# Mutating a minibinder against a Pseudomonas NUDIX domain-containing protein

Target, a Pseudomonas NUDIX domain-containing protein: MHTKISADTSAPLDAGFEVVAGVLTHRGRLGLFRRSALVSGNVGQWHCITGFLPAGADPLNHVLLEIQEELGISASNLLQGSAAIVNMHDHHGNCWCVHAFHFESMTESVELNWENDGACWVFEDQLESLPTVNWLSKLMCQLPSATYR

Starting minibinder: MLEKVKKARELALKAVEENVKDPELKELAKAFAVSYLGGQYAFDLQDDDEAYKYAVENLLEYREKGRKLVLKNLELSLASRKMAKEIIRKVNAQ

Folding the sequences together gives this model.
């Protein structure tokens, strides 16, 4: 799988498989959330906030909606950092267009909905001790503002 | 997981049929809901080939219709997503 930082691409070109991803930091720590038994895959693995982009929705507005729904953090408590479009091929050969955003959160307090059953804020060296989804590190590499200590 | 995706589609279509009276909006809401649940399941189920394939069929079957009409009906698209997301939760809990 090959990822690019390039913003040279137009709207998603390969079948319109689009998702948003929100990577949150707070004072040098990465926000991670554990996928609950009620989600459809990667149950119990730690991830950043993701969601399928519904038809017509603006990626930034939608990732803010997902953060509000899943974590209870309002957009007014988020400062936008870097953003990138990351193309990821799945093992079926379909290309997913990931609209990735970093936000610095003014709070670490969350109110989880049903999609996540755990939350933690970790330094990057603590990441190795957590079972994370396999695409998380690739996504973070494309968001330089999210790799602060 | 195939049977859960089939059940989610069934319940989404039924919910739209029961709650949306205007025939044009009904067909649009069905398209939005089915494409959303197809996309969300396909993103999550990449290791279940049969369920993934069915989820992608749902995404692609309605995608073009939903895209053309979404510029007029973003609120309906988001409402259909909210309903479909709750159905996914309920089905996955079974």
């Amino acid at each position: 799988m090959h990822t690019k930082i390039s913003a040279d691409t137009s709207a998603p070109l390969d079948a319109g498989f689009e998702v948003v991803a929100g990577v949150l930091t707070h004072r040098g720590r990465l926000g991670l959330f554990r996928r609950s038994a009620l989600v459809s895959g990667n149950v119990g693995q730690w991830h950043c906030i993701t969601g399928f982009l519904p038809a017509g929705a603006d990626p930034l507005n939608h990732v803010l909606l997902e953060i509000q729904e899943e974590l209870g953090i309002s957009a007014s408590n988020l400062l936008q950092g870097s953003a990138a479009i990351v193309n990821m091929h799945d093992h079926h050969g379909n290309c997913w267009c990931v609209h990735a955003f970093h936000f610095e959160s003014m709070t670490e307090s969350v109110e989880l909905n049903w999609e996540n059953d755990g939350a933690c804020w970790v330094f990057e060296d603590q990441l190795e001790s957590l079972p994370t989804v396999n695409w998380l590190s690739k996504l973070m590499c494309q968001l330089p503002s999210a790799t602060y200590r | 997981m195939l049977e859960k995706v089939k059940k989610a589609r069934e319940l989404a279509l039924k919910a739209v049929e029961e709650n949306v009276k205007d025939p044009e909006l009904k067909e649009l809401a069905k398209a939005f809901a089915v494409s959303y649940l197809g996309g969300q399941y396909a993103f999550d189920l990449q290791d279940d080939d049969e369920a993934y394939k069915y989820a992608v069929e749902n995404l692609l079957e309605y995608r073009e219709k939903g895209r053309k009409l979404v510029l007029k009906n973003l609120e309906l698209s988001l409402a259909s997503r909210k309903m479909a997301k709750e159905i996914i939760r309920k089905v996955n809990a079974q």

All structures and effects below came from structure prediction; binding was never measured.

1. R63N/L78F/I88M. Binder R63, in helix 3, hydrogen-bonded to the target's A15 backbone, while L78 and I88 in helix 4 grazed target P54 and S40. The variant came out far behind in the prediction, so the starting design remained the running best. It could not be placed reliably; asparagine may have been too short to reach A15.

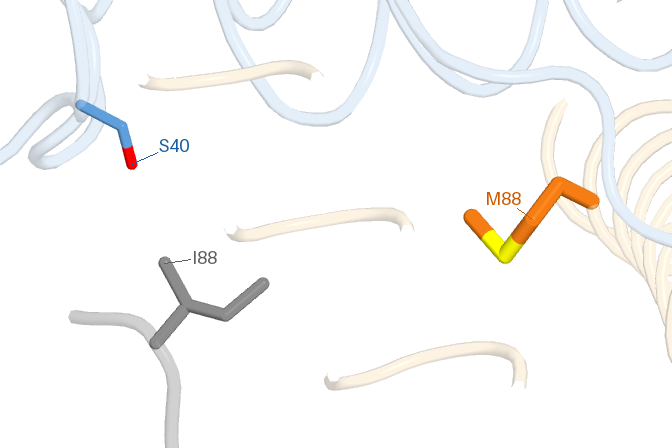
I88M near target S40, overlaid on the earlier pose, with the old side chain gray, the new one orange and the target blue. The close-ups each come from a single predicted structure, whose polar contacts are dashed; the text counts only contacts that most of the models share.

2. D47G/Y52E/L59A. Binder loop residue D47 brushed target H91. In helix 3, Y52 hydrogen-bonded to target D90 and N94, and L59 lay against target F17 and F52. Predicted affinity decreased sharply, and no dependable pose emerged. Glutamate might have repelled D90, and alanine offered the aromatic rings little hydrophobic surface.

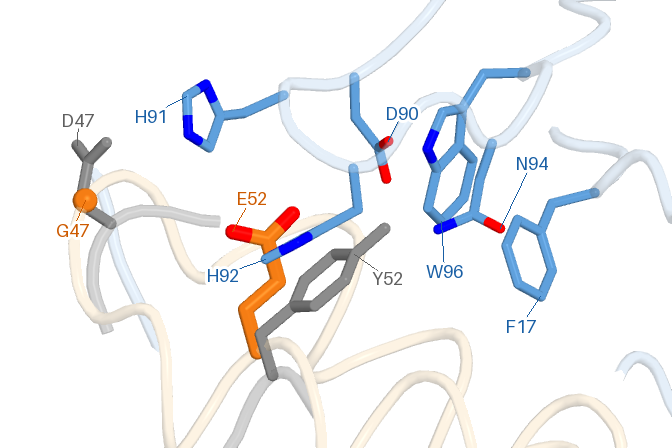
Y52E and D47G with target D90, H91, H92 and N94.

3. Q40M/A42D/L78I. In helix 2, binder Q40 hydrogen-bonded to the target's F52 backbone and A42 rested on target W96; L78 skimmed target P54. These mutations were predicted to weaken binding greatly, leaving the placement uncertain. Methionine could not supply that hydrogen bond, and a charge against tryptophan was probably costly.

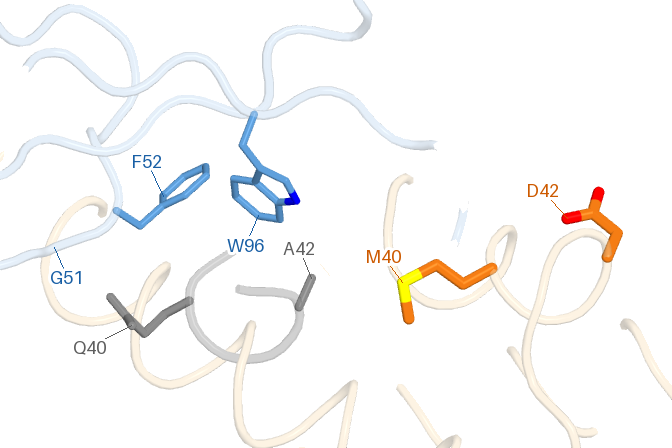
Q40M and A42D with target G51, F52 and W96, overlaid on the earlier pose.

4. A42V/F43L/R89Q. Binder A42 and F43 shared target W96, F43 also reached target V19, and R89 in helix 4 leaned on target W114. The variant was expected to be a much weaker binder and had no trustworthy pose. Valine may have crowded W96, or leucine may have underfilled the space beside it.

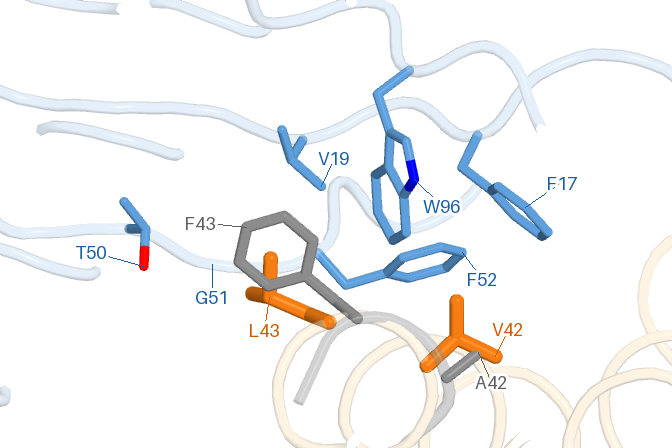
F43L and A42V with target V19, F52 and W96.

5. G39S/F43W/Y52K. Binder G39, in helix 2, lightly touched target F52 and W96, F43 sat against target V19 and W96, and Y52 hydrogen-bonded to target D90 and N94. Predicted affinity increased greatly, making this the running best. The pose shifted: S39 met target F52, K52 formed a salt bridge with D90, and W43 kept phenylalanine's partners while adding target W135. The larger ring plausibly filled this hydrophobic site better, though no mutation was tested alone.

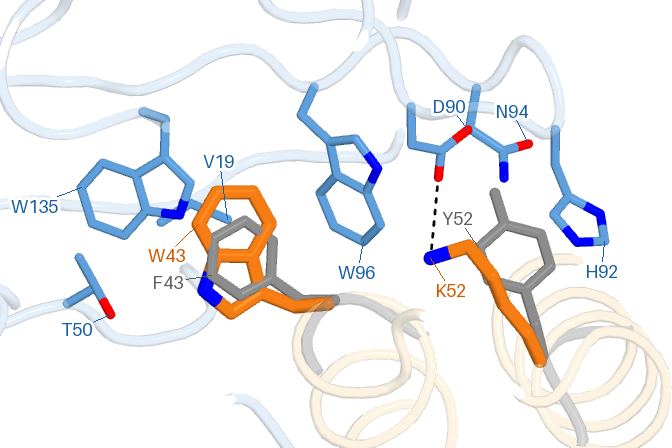
Y52K and F43W with target V19, D90, W96 and W135.

6. V70I/R81K/K85E. Binder V70, in helix 3, contacted target G56 and A57. In helix 4, R81 and K85 formed salt bridges with target E66 and E69, and K85 also with E115. The variant fell far behind the running best in the prediction, without a credible pose. Putting a negative charge among those glutamates was the likeliest cause.

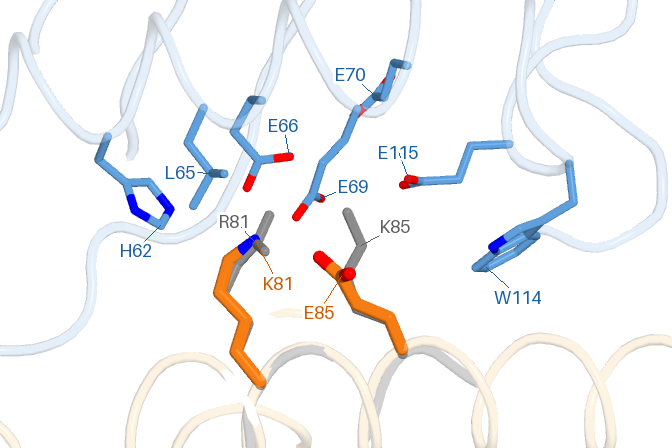
R81K and K85E with target E66, E69 and E115, overlaid on the earlier pose.

7. S39G/K52Y/S80A. Binder S39 touched target F52, K52 paired with target D90, and S80 in helix 4 had no lasting target contact. This combination, including two reversions, was predicted to strengthen binding greatly and became the running best. Y52 regained its hydrogen bonds to target D90 and N94, W43 gained one to target T50, and A80 still lacked a steady partner. Glycine may have let helix 2 settle better, and alanine may have stabilized helix 4.

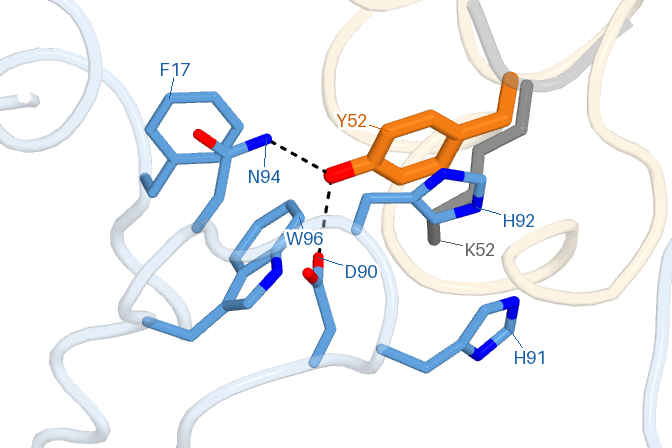
K52Y with target D90, H92 and N94.

8. L45I/R67Q/R89Y. Binder L45, in the loop after helix 2, rested on target S40, R67 in helix 3 on target A55, and R89 on target W114. Predicted affinity was essentially unchanged, so the mutations were dropped. Q67 added target G56 and Y89 added target L38, while I45 loosened from S40. Small gains and losses may have cancelled.

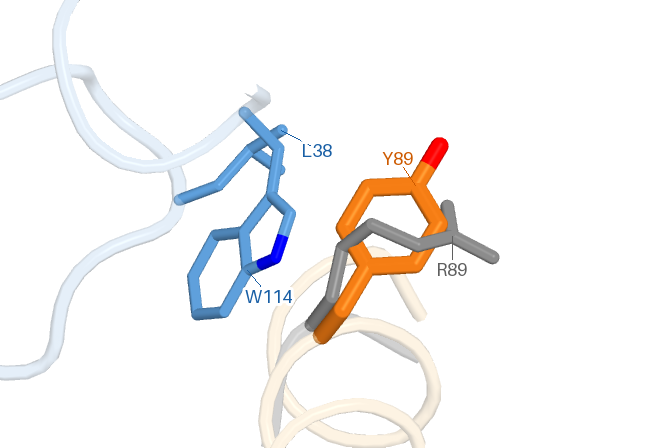
R89Y with target L38 and W114.

9. L45W/R63A/R67K. These binder residues lay against target S40, A15 and A55, respectively. The mutations were expected to reduce affinity severely, and the model found no reliable pose. Tryptophan may have been too bulky beside S40, and position 63 again lost its long side chain.

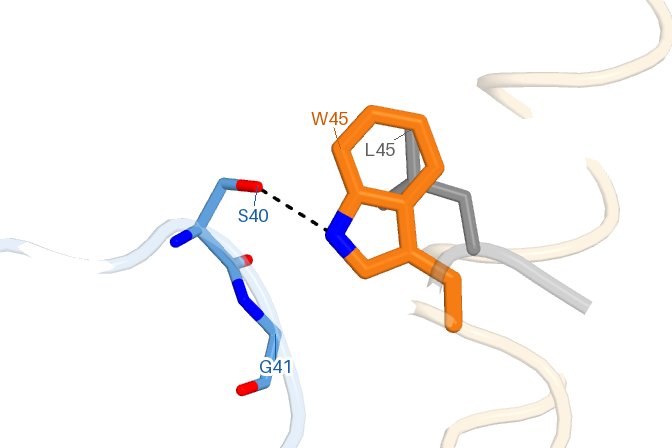
L45W with target S40 and G41.

10. W43L/D49E/A79V. Binder W43 contacted target V19, W96 and W135 and hydrogen-bonded to T50. D49 in helix 3 touched target H92, while A79 in helix 4 had no steady partner. Binding was predicted to weaken greatly. L43 retained only W96, E49 only grazed H92, and V79 found no partner. Leucine apparently could not span the site, and it lacked the indole NH for hydrogen bonding.

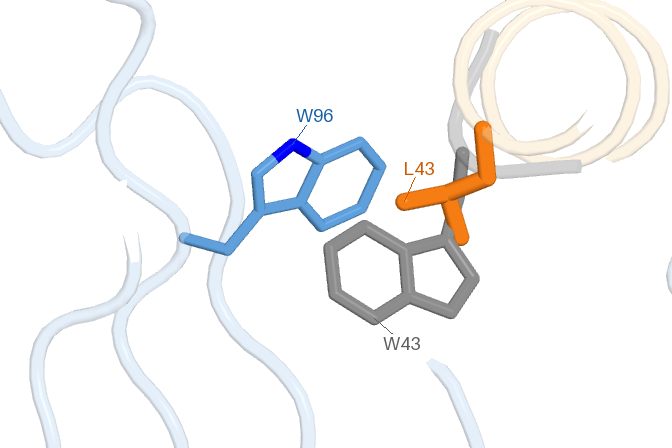
W43L with target W96, the old binder overlaid on the new pose.

11. W43L/L45A/L60E. Binder W43 filled the site around target W96, L45 touched target S40, and L60 in helix 3 lay on target F17. This variant came out far behind in the prediction and could not be positioned with confidence. Besides losing the indole, it put a charge beside F17, which was probably unfavorable.

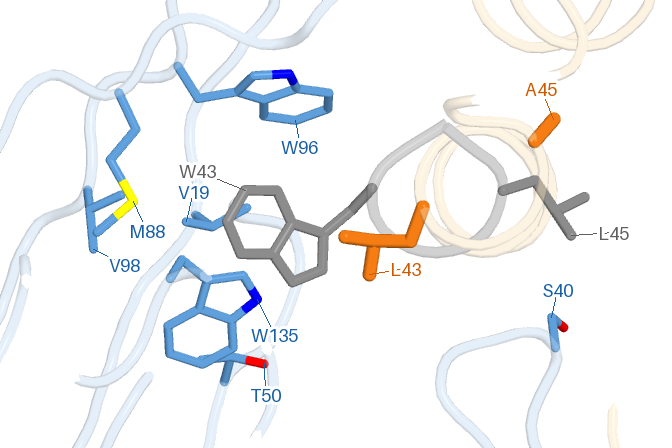
W43L and L45A with target V19, S40, W96 and W135, overlaid on the earlier pose.

12. Y52N/V56T/N92H. Binder Y52 hydrogen-bonded to target D90 and N94, V56 in helix 3 touched target F17, and N92 in helix 4 hydrogen-bonded to target S40 and the L38 backbone. The prediction put the variant level with the running best, which stayed. N52 touched target H92, T56 kept F17, and H92 of the binder lay against L38 and S40. The lost hydrogen bonds therefore seemed dispensable.

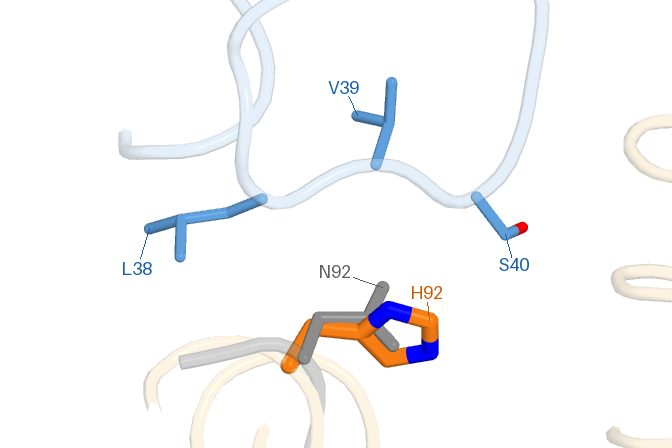
N92H with target L38, V39 and S40.

13. Q46W/L59V/I88L. Binder loop residue Q46 touched target D90 and hydrogen-bonded through its backbone to target H91 and H92. L59 contacted target F17 and F52, and I88 target W114. No real change in affinity was predicted, and the variant was set aside. W46 added target W96, and all the contacts just named persisted, probably because backbone bonds tolerate different side chains and the other swaps stayed hydrophobic.

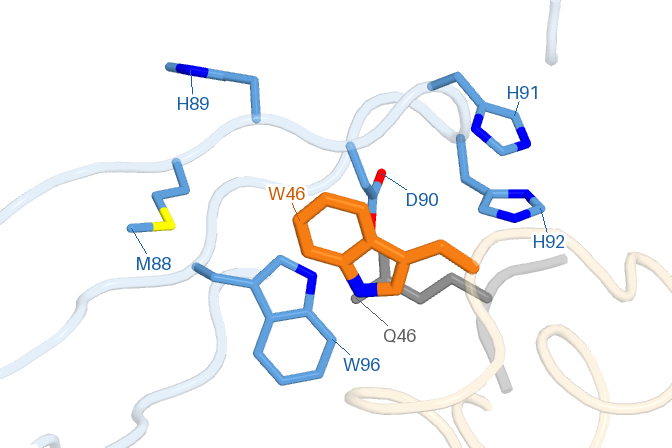
Q46W with target D90, H91, H92 and W96.

14. R67Y/K85R/I88L. Binder R67 touched target A55, K85 formed salt bridges with target E66, E69, E70 and E115, and I88 met target W114. The variant was expected to bind about equally well and was not kept. Y67 added target L13 and G56, and L88 left W114. R85 held those salt bridges except the one to E70, suggesting that positive charge mattered more than its exact shape.

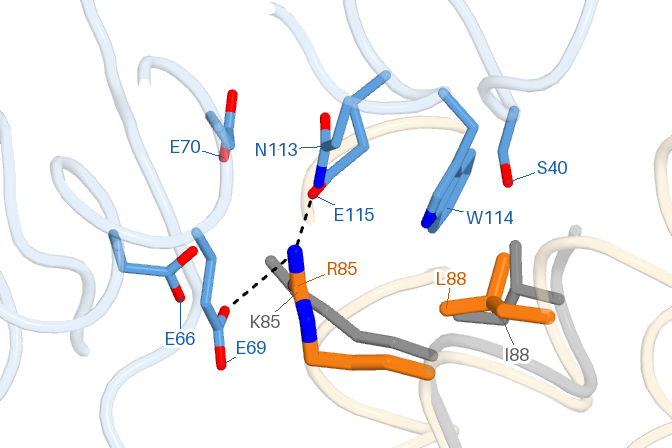
K85R and I88L with target E66, E69, W114 and E115.

15. L45M/R67K/L71N. Binder L45 touched target S40, R67 touched target A55, and L71 in helix 3 skimmed target G56. Predicted affinity held steady, and so did the running best. M45 only brushed S40, K67 added G56, and N71 remained marginal. This tolerance made R67K an unlikely culprit in variant 9.

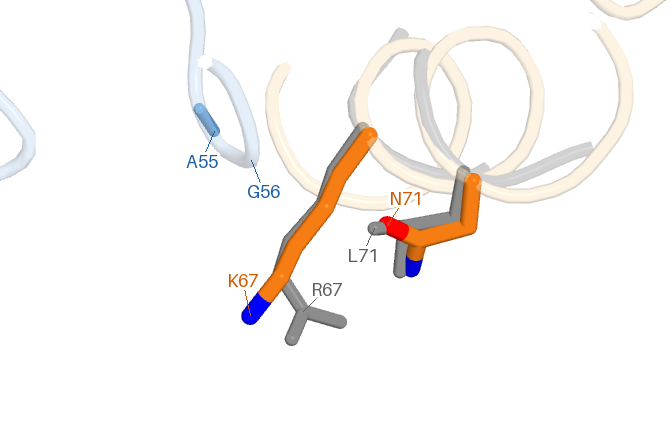
R67K and L71N with target A55 and G56.

16. Q46M/K85A/A93L. Binder Q46 sat by target D90, H91 and H92, K85 faced the target's glutamate cluster, and A93 in helix 4 grazed target L38. A large decrease in affinity was predicted, with no convincing pose. Since position 46 had accepted tryptophan, removing K85's charge was the stronger suspect.

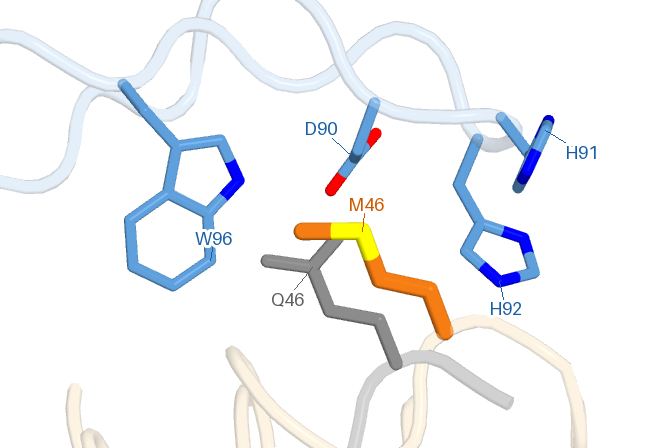
Q46M with target D90, H91, H92 and W96.

17. W43V/R81H/R89Q. Binder W43 occupied the site around target W96, R81 lay along target H62 and L65 while pairing with E66 and E69, and R89 touched target W114. The variant was expected to be a far weaker binder, and its pose was unresolved. Valine probably left a cavity, and the shorter, mostly neutral histidine was a poor substitute in salt bridges.

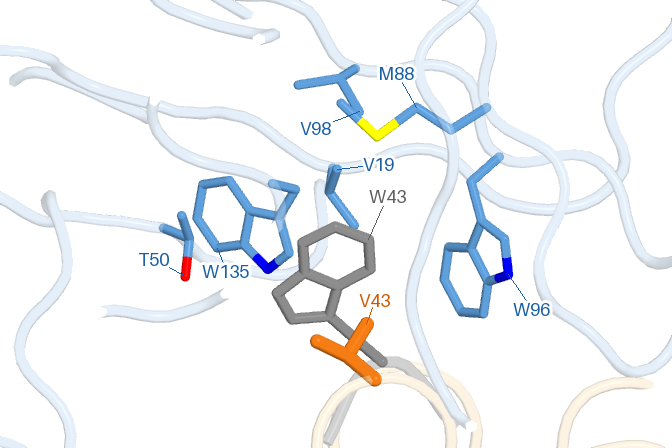
W43V with target V19, T50, W96 and W135.

18. Y36E/W43L/D49G. In helix 2, binder Y36 covered target F52 and P54, and W43 reached target V19, W96 and W135; D49 touched target H92. Predicted affinity dropped steeply, again without a reliable pose. Losing both aromatic rings likely stripped away hydrophobic contact, and glycine may have destabilized helix 3.

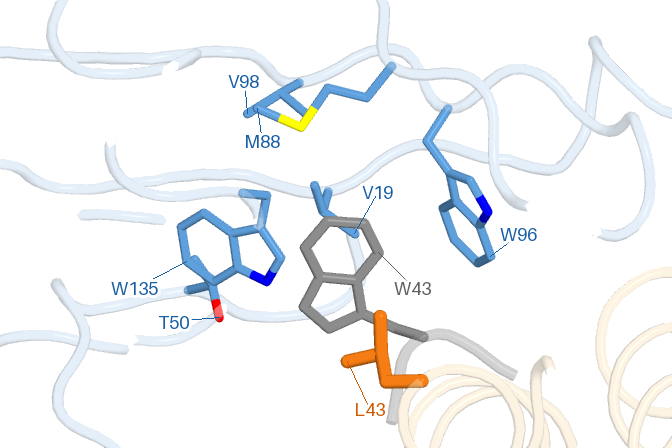
W43L with target V19, T50, W96 and W135, overlaid on the earlier pose.

Variant 7 was the overall best. It differed from the start only by F43W/S80A and came out far ahead of it in the prediction, with a confidently modelled interface.

Final sequence: MLEKVKKARELALKAVEENVKDPELKELAKAFAVSYLGGQYAWDLQDDDEAYKYAVENLLEYREKGRKLVLKNLELSLAARKMAKEIIRKVNAQ

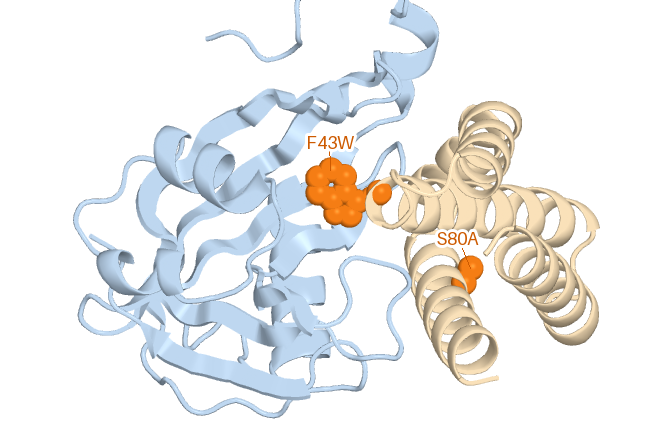
The final complex, with the target pale blue, the binder pale orange and the side chains that differ from the start as orange spheres.

Because mutations always came in groups, the lessons are inferences. The predictions favored tryptophan at binder position 43, spanning target V19, W96 and W135 and hydrogen-bonding to T50; every variant with leucine or valine there fell far behind. They also favored positive charge facing the target's acidic patch around E66 and E69, with arginine at 81 and lysine or arginine at 85.

Around those anchors, the favored designs kept binder Y36 and hydrophobic residues at 59 and 60 over target F52 and F17, Q40 bonded to the target's F52 backbone, a small A42 against target W96, and a long R63. Tyrosine or asparagine served at 52, and position 67 accepted varied side chains. The predictions argued against shrinking residue 43, removing the positive charges on helix 4 at 81 and 85, and placing acidic side chains against the target's aromatic rings or carboxylates.